Scientist: The target is a DUF2267 domain-containing protein from the bacterium Tunicatimonas pelagia, and the binder is a 67-residue minibinder. These are the two starting sequences.
Target: MPKLSQYHRLHLTYLDEILVPIARELGYSENTEQALALIESLFSTICRILPFSQAIQLFTALPLPFQALTLGRWEVDRWLPNPITSLSDLLDEVVASHPQLYPKGETGKVLAQHTLLAIMKVVSVHTSPPELEQIISVLPSDARERIYASIALYHHNQINTPTSKVSTL
Starting binder: GKLLNNVFRSEEEKRRFRRHLAEKLGLSEQLTDEEVEALFFSDDKDIQRAYVSFRRMKMREEFGLDN

In silico complex, binder last:
């Protein structure tokens, strides 16, 4: 965590505008360290298992704070590509790789899915449509519809919500 | 090709990466874009380490984290 804490202090505006909304989606608005650990678990797993060309394709489309977080956890020596073809298998790998972070059983897998969806909702606000597609295209194909549906609902709620701040949501 | 243009934002960035490859791995600075792109499809961890170290260097430069 030292690398991310240093980055966070130096570039606070981006991380607060991205990290806080994700933490809120997960129900951790006062515990951003827990939310951050969950976010790290997703990106580190993805970079470890994707073919390298796909991992760098995802990485280059990420907002800068997530690029910095990913670089801090990008352990090339642990790279072990895994032909994961389903969202369920990806989530299993995230949970299996981080047993101290995720509850056992289905609860842990649900948390991993909520974390992925929260990340994608907030990322979609800070990327262009081509950048967002670049990220989604390297994830399992059965995750695609769920991610885009979650993003669409998220944007719909943002547009139709009267001017309201964090305290009412 | 298409991957390389997604990964690098400018011709200068591509040139800096070729120099980084030459410094770390002894590769030619005259590699074509197609040859550099092909390296990303290899299973060569030295290439992967070189890319990640390049991105870490650029992140430090852009955000003033020169340690």
């Amino acid at each position: 965590m030292p690398k991310l804490s240093q980055y966070h202090r130096l570039h606070l505006t981006y991380l607060d505008e991205i990290l806080v909304p994700i933490a809120r989606e997960l129900g951790y608005s006062e515990n951003t360290e827990q939310a951050l650990a969950l976010i790290e678990s997703l990106f580190s797993t993805i970079c470890r298992i994707l073919p390298f060309s796909q991992a760098i394709q995802l990485f280059t489309a990420l907002p800068l704070p997530f690029q910095a977080l990913t670089l801090g956890r990008w352990e090339v020596d642990r790279w072990l590509p895994n032909p994961i073809t389903s969202l369920s298998d990806l989530l299993d790998e995230v949970v299996a790789s981080h047993p101290q972070l995720y509850p056992k059983g289905e609860t842990g897998k649900v948390l991993a899915q909520h974390t992925l969806l929260a990340i994608m909702k907030v990322v979609s606000v800070h990327t262009s449509p081509p950048e967002l597609e670049q990220i989604i295209s390297v994830l399992p194909s059965d995750a695609r519809e769920r991610i885009y549906a979650s993003i669409a609902l998220y944007h719909h709620n943002q547009i139709n919500t009267p001017t309201s701040k964090v305290s009412t949501l | 090709g298409k991957l390389l243009n997604n990964v690098f934002r400018s011709e200068e960035e591509k040139r800096r990466f070729r120099r980084h490859l030459a410094e770390k791995l002894g590769l030619s600075e005259q590699l074509t874009d197609e040859e550099v792109e092909a390296l990303f499809f290899s299973d060569d961890k030295d290439i992967q380490r070189a890319y990640v170290s390049f991105r870490r260097m650029k992140m430090r430069e852009e955000f003033g984290l020169d340690n």
What does the site look like?

Colleague: It is mostly helical and largely greasy. Phe52, Ile56, Phe59, Leu64, Leu71, Trp74, Val76 and Trp79 give the target a broad nonpolar surface, with Leu10 and Tyr14 toward one end. Polar groups such as Ser53, Thr60, Gln134 and the acidic Asp77 are scattered among them. The binder covers this with helices, chiefly its long fourth one. The structures are models, and whether a change helps or hurts binding is likewise a computed prediction that no experiment has confirmed.

Scientist: Trial 1 makes one change in the binder's first helix, Asn6→Ser. What is Asn6 doing?

Colleague: Its backbone hydrogen-bonds to the target's Thr60, and its side chain rests against Gln134. The change is predicted to be neutral, so the running best remains the starting design. Ser6 has only marginal contact with Thr60 and Gln134. The small side chain reaches less, which suggests that this contact carries little weight.

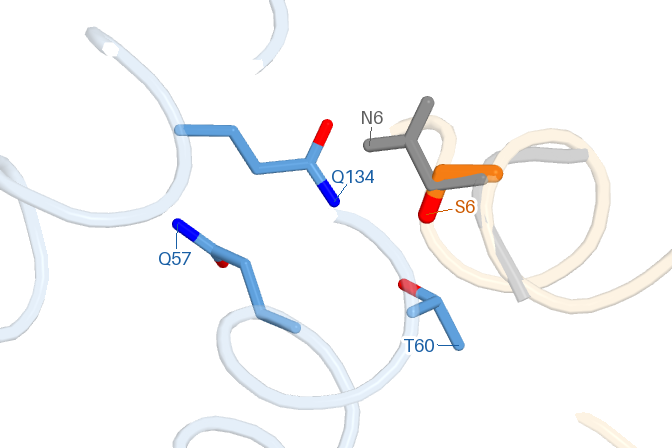
Close-up of Asn6→Ser, with the old side chain in gray, the new one in orange and the target's Gln57, Thr60 and Gln134 in blue. In every panel, a dashed line is a polar contact in that particular model; only those that persist from model to model count as bonds in the text.

Scientist: Trial 2 pairs Arg9→Phe, in a loop, with Val52→Asn, in helix 4. What do those two touch?

Colleague: Arg9 has no lasting contact with the target, while Val52 sits against Trp74 and Val76. Together the changes are predicted to be strongly deleterious, and they are dropped. The model no longer places the binder reliably, so there are no new contacts to read. A polar Asn facing two nonpolar residues is a likely contributor, but Phe9 can't be cleared.

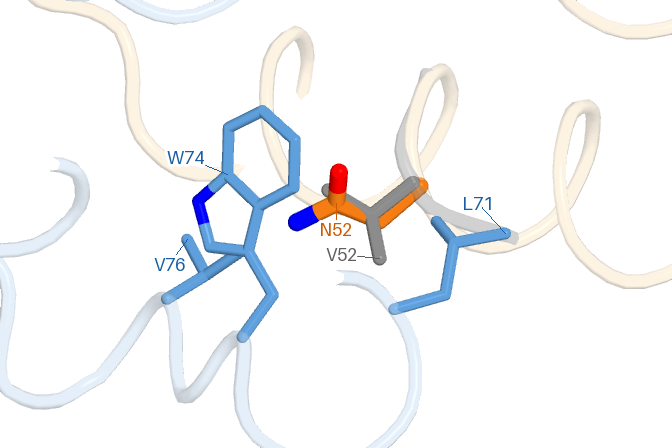
Close-up of Val52→Asn, laid onto the earlier design's pose, near the target's Leu71, Trp74 and Val76.

Scientist: Trial 3 is a single change in helix 1, Val7→Leu. Does one extra carbon matter there?

Colleague: Val7 packs against the target's Ile56 and Thr60. Lengthening it is predicted to be deleterious, so Val7 stays. Yet Leu7 touches the same two residues, and the contacts don't explain the loss. The bulkier side chain may simply fit less well.

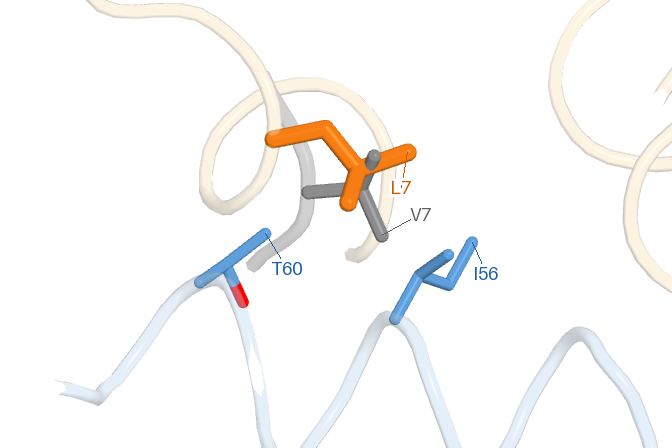
Close-up of Val7→Leu beside the target's Ile56 and Thr60.

Scientist: Trial 4 combines that same Val7→Leu with Lys45→Tyr in helix 4. What does Lys45 contribute?

Colleague: Its side chain hydrogen-bonds to the backbone of the target's Asp77. The pair is predicted to be deleterious and is not kept. Tyr45 does pick up contacts, packing on Val76 and Trp79 and hydrogen-bonding to Trp79's backbone, while Asn6 loses its packing on Gln134. Since Leu7 is already unfavorable alone, the result doesn't show that Tyr45 is harmful, only that it doesn't make up the deficit.

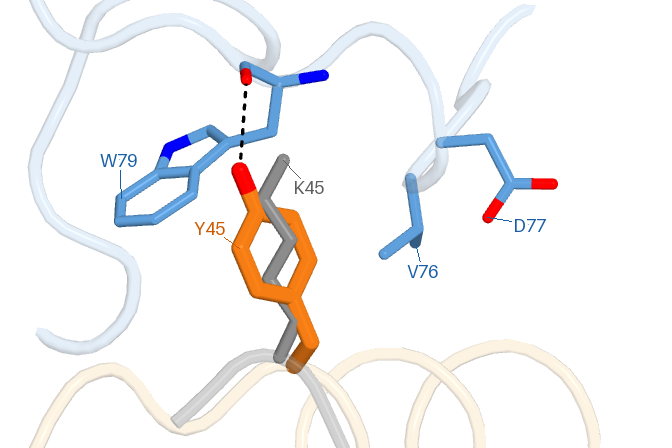
Close-up of Lys45→Tyr near the target's Val76, Asp77 and Trp79.

Scientist: Trial 5 changes Tyr51→Glu in helix 4 and Leu65→Gln in the loop after it. What is at stake?

Colleague: Tyr51 lies on the target's Phe52 and Ile56, and Leu65 on Gln6 and Leu10. A strongly deleterious effect is predicted, and the running best is unchanged. Again the binder has no dependable placement in the model. Both changes put polar groups where nonpolar ones were, and the negative charge of Glu51 looks the more costly, though the trial can't separate them.

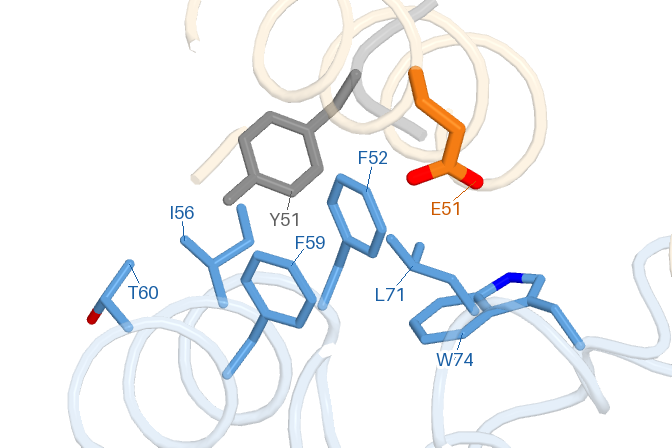
Close-up of Tyr51→Glu around the target's Phe52, Ile56, Phe59, Thr60, Leu71 and Trp74.

Scientist: Trial 6 returns to position 45 with Lys45→Trp, alongside Phe63→Asn near the end of helix 4. What does Phe63 hold?

Colleague: Phe63 packs on the target's His11 and Leu64, while Lys45 makes the hydrogen bond to Asp77's backbone. This pair is predicted to be deleterious, so neither change carries forward. Trp45 spreads over Val76, Asp77, Arg78 and Trp79, and Arg55 gains a hydrogen bond to Gln67, but Asn63 keeps only a contact with Leu10. Swapping a large aromatic for a small polar group on a greasy patch may outweigh the gains.

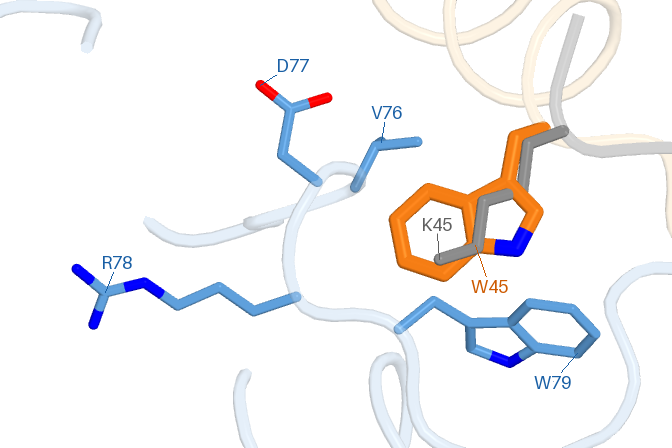
Close-up of Lys45→Trp by the target's Val76, Asp77, Arg78 and Trp79.

Scientist: Trial 7 replaces a charged residue of helix 4, Arg49→Tyr. Does the target need that charge?

Colleague: Arg49 forms a salt bridge with the target's Asp77 and packs on Val76. Its replacement is predicted to be neutral, and the running best keeps Arg49. Tyr49 still packs on Val76 and hydrogen-bonds to Asp77, though Leu65 loses its contact with Leu10. A polar link to Asp77 seems to serve about as well as a charged one.

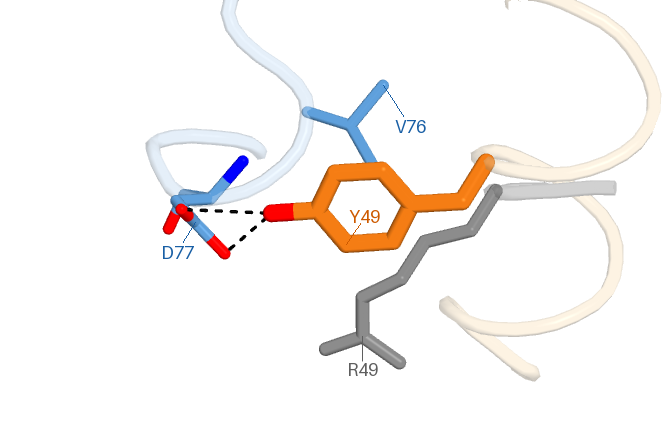
Close-up of Arg49→Tyr at the target's Val76 and Asp77.

Scientist: Trial 8 goes to the loop before helix 4, with Asp43→Met. Is Asp43 part of the interface?

Colleague: Only marginally, by a faint contact with the target's Trp79. Even so, the change is predicted to be strongly deleterious and is set aside. The model gives no reliable placement for the Met43 variant. So slight a contact can't account for so large an effect, and the cause stays open.

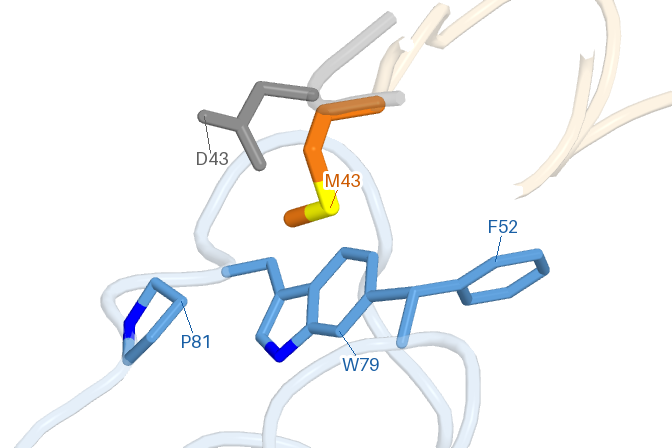
Close-up of Asp43→Met near the target's Phe52, Trp79 and Pro81.

Scientist: Trial 9 is Leu3→Phe, at the start of helix 1. What does Leu3 reach?

Colleague: Very little, just the fringes of the target's Ser53 and Gln57. This change is predicted to be beneficial, and the design with Phe3 becomes the running best. Phe3 packs on Ser53 and Ile56, though Asn6 loses its packing on Gln134. The larger aromatic ring probably covers nonpolar surface that Leu3 leaves open.

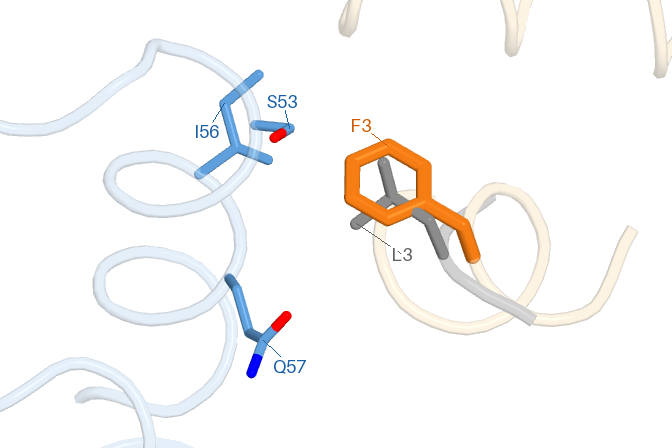
Close-up of Leu3→Phe with the target's Ser53, Ile56 and Gln57.

Scientist: Trial 10, now on the Phe3 design, pairs Arg9→Gly with Phe41→Val in helix 3. What does Phe41 do?

Colleague: It packs on the target's Ser53, while Arg9 still has no steady partner. The two changes are predicted to be deleterious, and both are dropped. Val41 loses the target altogether. Asp43 gains a hydrogen bond to Phe52's backbone, but Lys45 loses its bond to Asp77's. The smaller Val41 probably falls short, with some doubt left by Gly9.

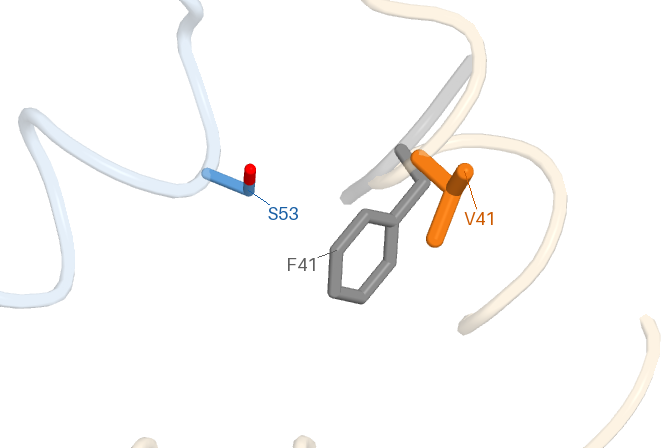
Close-up of Phe41→Val facing the target's Ser53.

Scientist: Trial 11 changes Phe40→Leu in helix 3 and Val52→Leu in helix 4. What are the old contacts?

Colleague: Phe40 packs on the target's Phe52 and Ile56, and Val52 on Trp74 and Val76. As a pair the changes are predicted to be beneficial, so Leu40 and Leu52 join Phe3 in the running best. Leu40 only grazes Phe52, Ser53 and Ile56, whereas Leu52 keeps Trp74 and Val76 and adds Phe52. The longer Leu52 is the likelier source of the gain, but the trial doesn't isolate it.

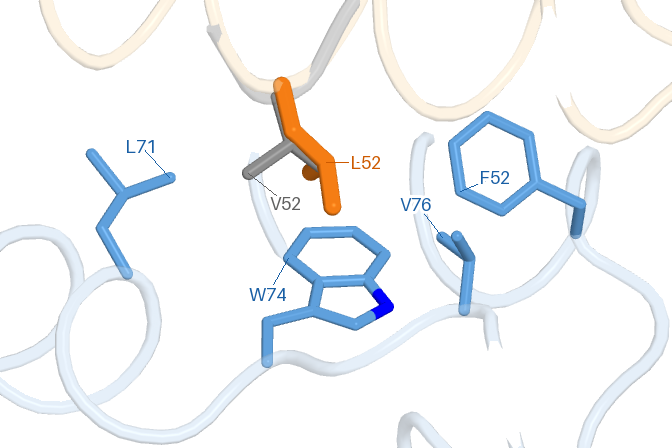
Close-up of Val52→Leu among the target's Phe52, Leu71, Trp74 and Val76.

Scientist: Trial 12 tests the new Leu40 by itself, with Leu40→Asn. Does such a light contact count?

Colleague: Leu40 grazes Phe52, Ser53 and Ile56 on the target. Replacing it is predicted to be deleterious, and Leu40 stays. Asn40 has no steady contact, and Phe3, Asn6 and Val7 each lose one as well. A polar side chain likely suits this nonpolar neighborhood poorly.

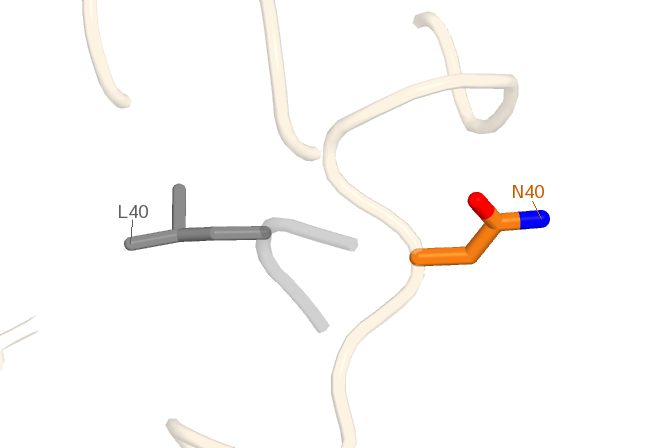
Close-up of Leu40→Asn, with the old binder laid onto the new pose and no target residue close enough to be drawn.

Scientist: Trial 13 puts the aromatic back with Leu40→Phe and adds Phe63→Tyr. What does Phe63 touch in this design?

Colleague: The target's Leu10, Tyr14 and Leu64, while Leu40 has its light contacts. The combination is predicted to be deleterious, leaving the running best as it is. Phe40 packs on Phe52 and Ile56 again, but Tyr63 keeps only Leu10 and Leu64. The added hydroxyl may be unwelcome on a greasy patch, though either change could be responsible.

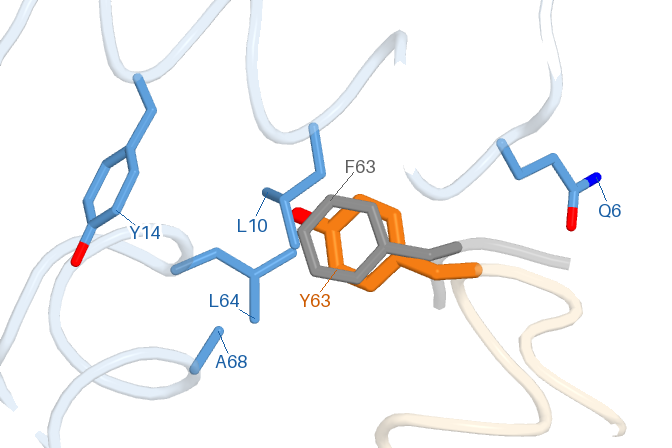
Close-up of Phe63→Tyr amid the target's Gln6, Leu10, Tyr14, Leu64 and Ala68.

Scientist: Trial 14 is a single change, Leu52→Glu. What would a charge meet there?

Colleague: Leu52 packs on the target's Phe52, Trp74 and Val76, all nonpolar. Glu52 is predicted to be strongly deleterious and is rejected. It still lies against Trp74 and Val76 but loses Phe52. The likely reason is a negative charge pressed onto a surface that offers it no polar partner.

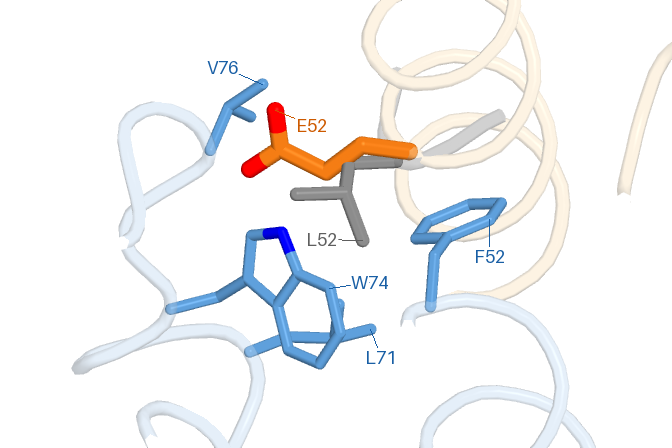
Close-up of Leu52→Glu against the target's Phe52, Leu71, Trp74 and Val76.

Scientist: Trial 15 pairs Phe3→Ser with Arg55→Phe in helix 4. What do they start from?

Colleague: Phe3 packs on the target's Ser53 and Ile56, and Arg55 on Phe59 and Leu71. The prediction for the pair is deleterious, so Phe3 and Arg55 remain. Phe55 widens its contact to Ile56, Phe59, Thr60 and Leu71, but Ser3 touches nothing steadily. Losing the aromatic at position 3 fits the result, although Phe55 is not tested alone.

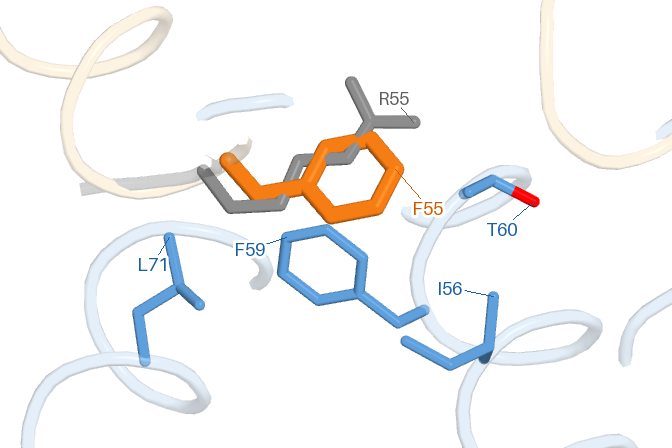
Close-up of Arg55→Phe with the target's Ile56, Phe59, Thr60 and Leu71.

Scientist: Trial 16 changes two aromatics of helix 4, Tyr51→Phe and Phe63→Leu. What do they hold?

Colleague: Tyr51 packs on the target's Phe52 and Ile56, and Phe63 on Leu10, Tyr14 and Leu64. The pair is predicted to be neutral and is not carried forward. Phe51 keeps both of its contacts, and Leu63 keeps Tyr14 and Leu64. Both positions stay nonpolar where they meet the target, which probably explains the small effect.

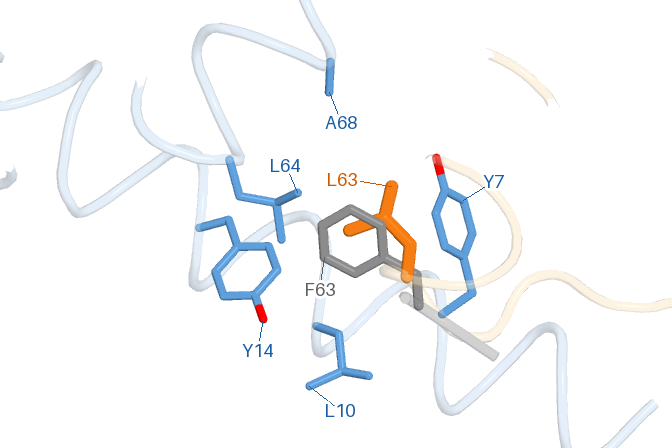
Close-up of Phe63→Leu near the target's Tyr7, Leu10, Tyr14, Leu64 and Ala68.

Scientist: Trial 17 keeps Tyr51 and joins Phe63→Leu to Gln48→Met, also in helix 4. What does Gln48 touch?

Colleague: The target's Phe52 and Val76; Phe63 has the same three partners as before. Together the changes are predicted to be beneficial, and both enter the running best. Met48 keeps its two contacts and adds Trp79, while Leu63 shifts to Tyr7. Nonpolar Met48 suits that greasy surface and is the likelier source, since Leu63 also appears in a neutral pair, but it isn't tested alone.

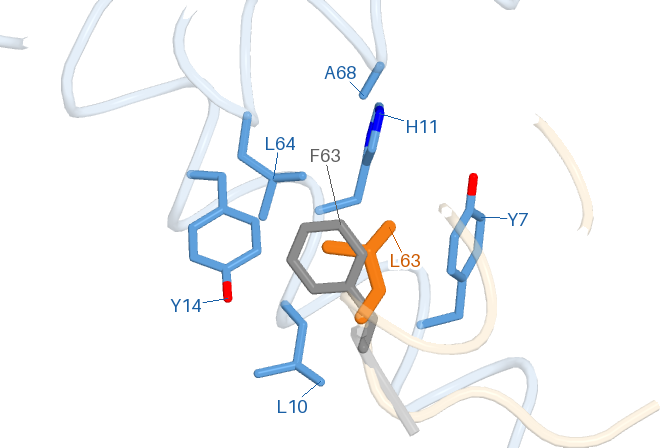
Close-up of Phe63→Leu with the target's Tyr7, Leu10, His11, Tyr14, Leu64 and Ala68.

Scientist: Where does that leave the design?

Colleague: Trial 17 is the last, and its design is the overall best, predicted to be far better than the start. It carries Phe3, Leu40, Met48, Leu52 and Leu63.
Final binder: GKFLNNVFRSEEEKRRFRRHLAEKLGLSEQLTDEEVEALLFSDDKDIMRAYLSFRRMKMREELGLDN

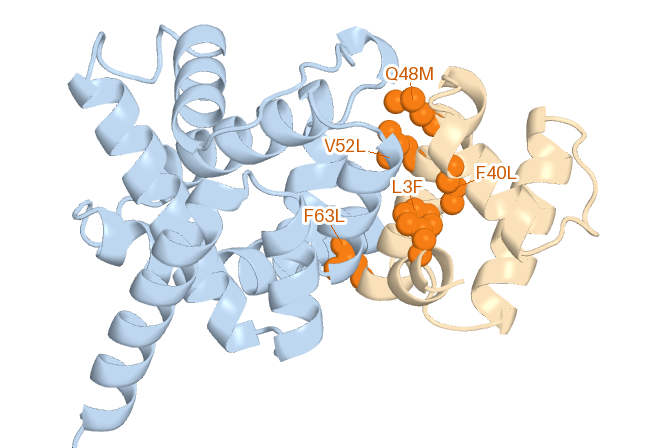
The whole final complex, with the target in pale blue, the binder in pale orange and the side chains that differ from the start as orange spheres.

Scientist: So what does this target want from a binder?

Colleague: The predictions favor a nonpolar face on helix 4. Position 52 wants a greasy side chain such as Leu against Trp74 and Val76; Glu there is strongly unfavorable by itself. Met looks good at 48, and an aromatic at 51 covers Phe52 and Ile56. Position 63 accepts Leu or Phe, while Asn and Tyr appear only in unfavorable pairs.

On helix 1, Phe3 is favored over Leu, and Val7 over the bulkier Leu. In helix 3, position 40 prefers Leu to Asn, while Phe against Leu is unsettled; Phe41 is best kept, though its test is a paired one.

Polar groups belong where they have a partner: Arg or Tyr at 49 can reach Asp77. Asp43 is worth keeping, even without a clear reason. Position 6 tolerates Ser, and aromatics at 45 and 55 remain unresolved because they are tried only in pairs. Above all, avoid placing charged or polar side chains against the Phe52, Trp74 and Val76 surface.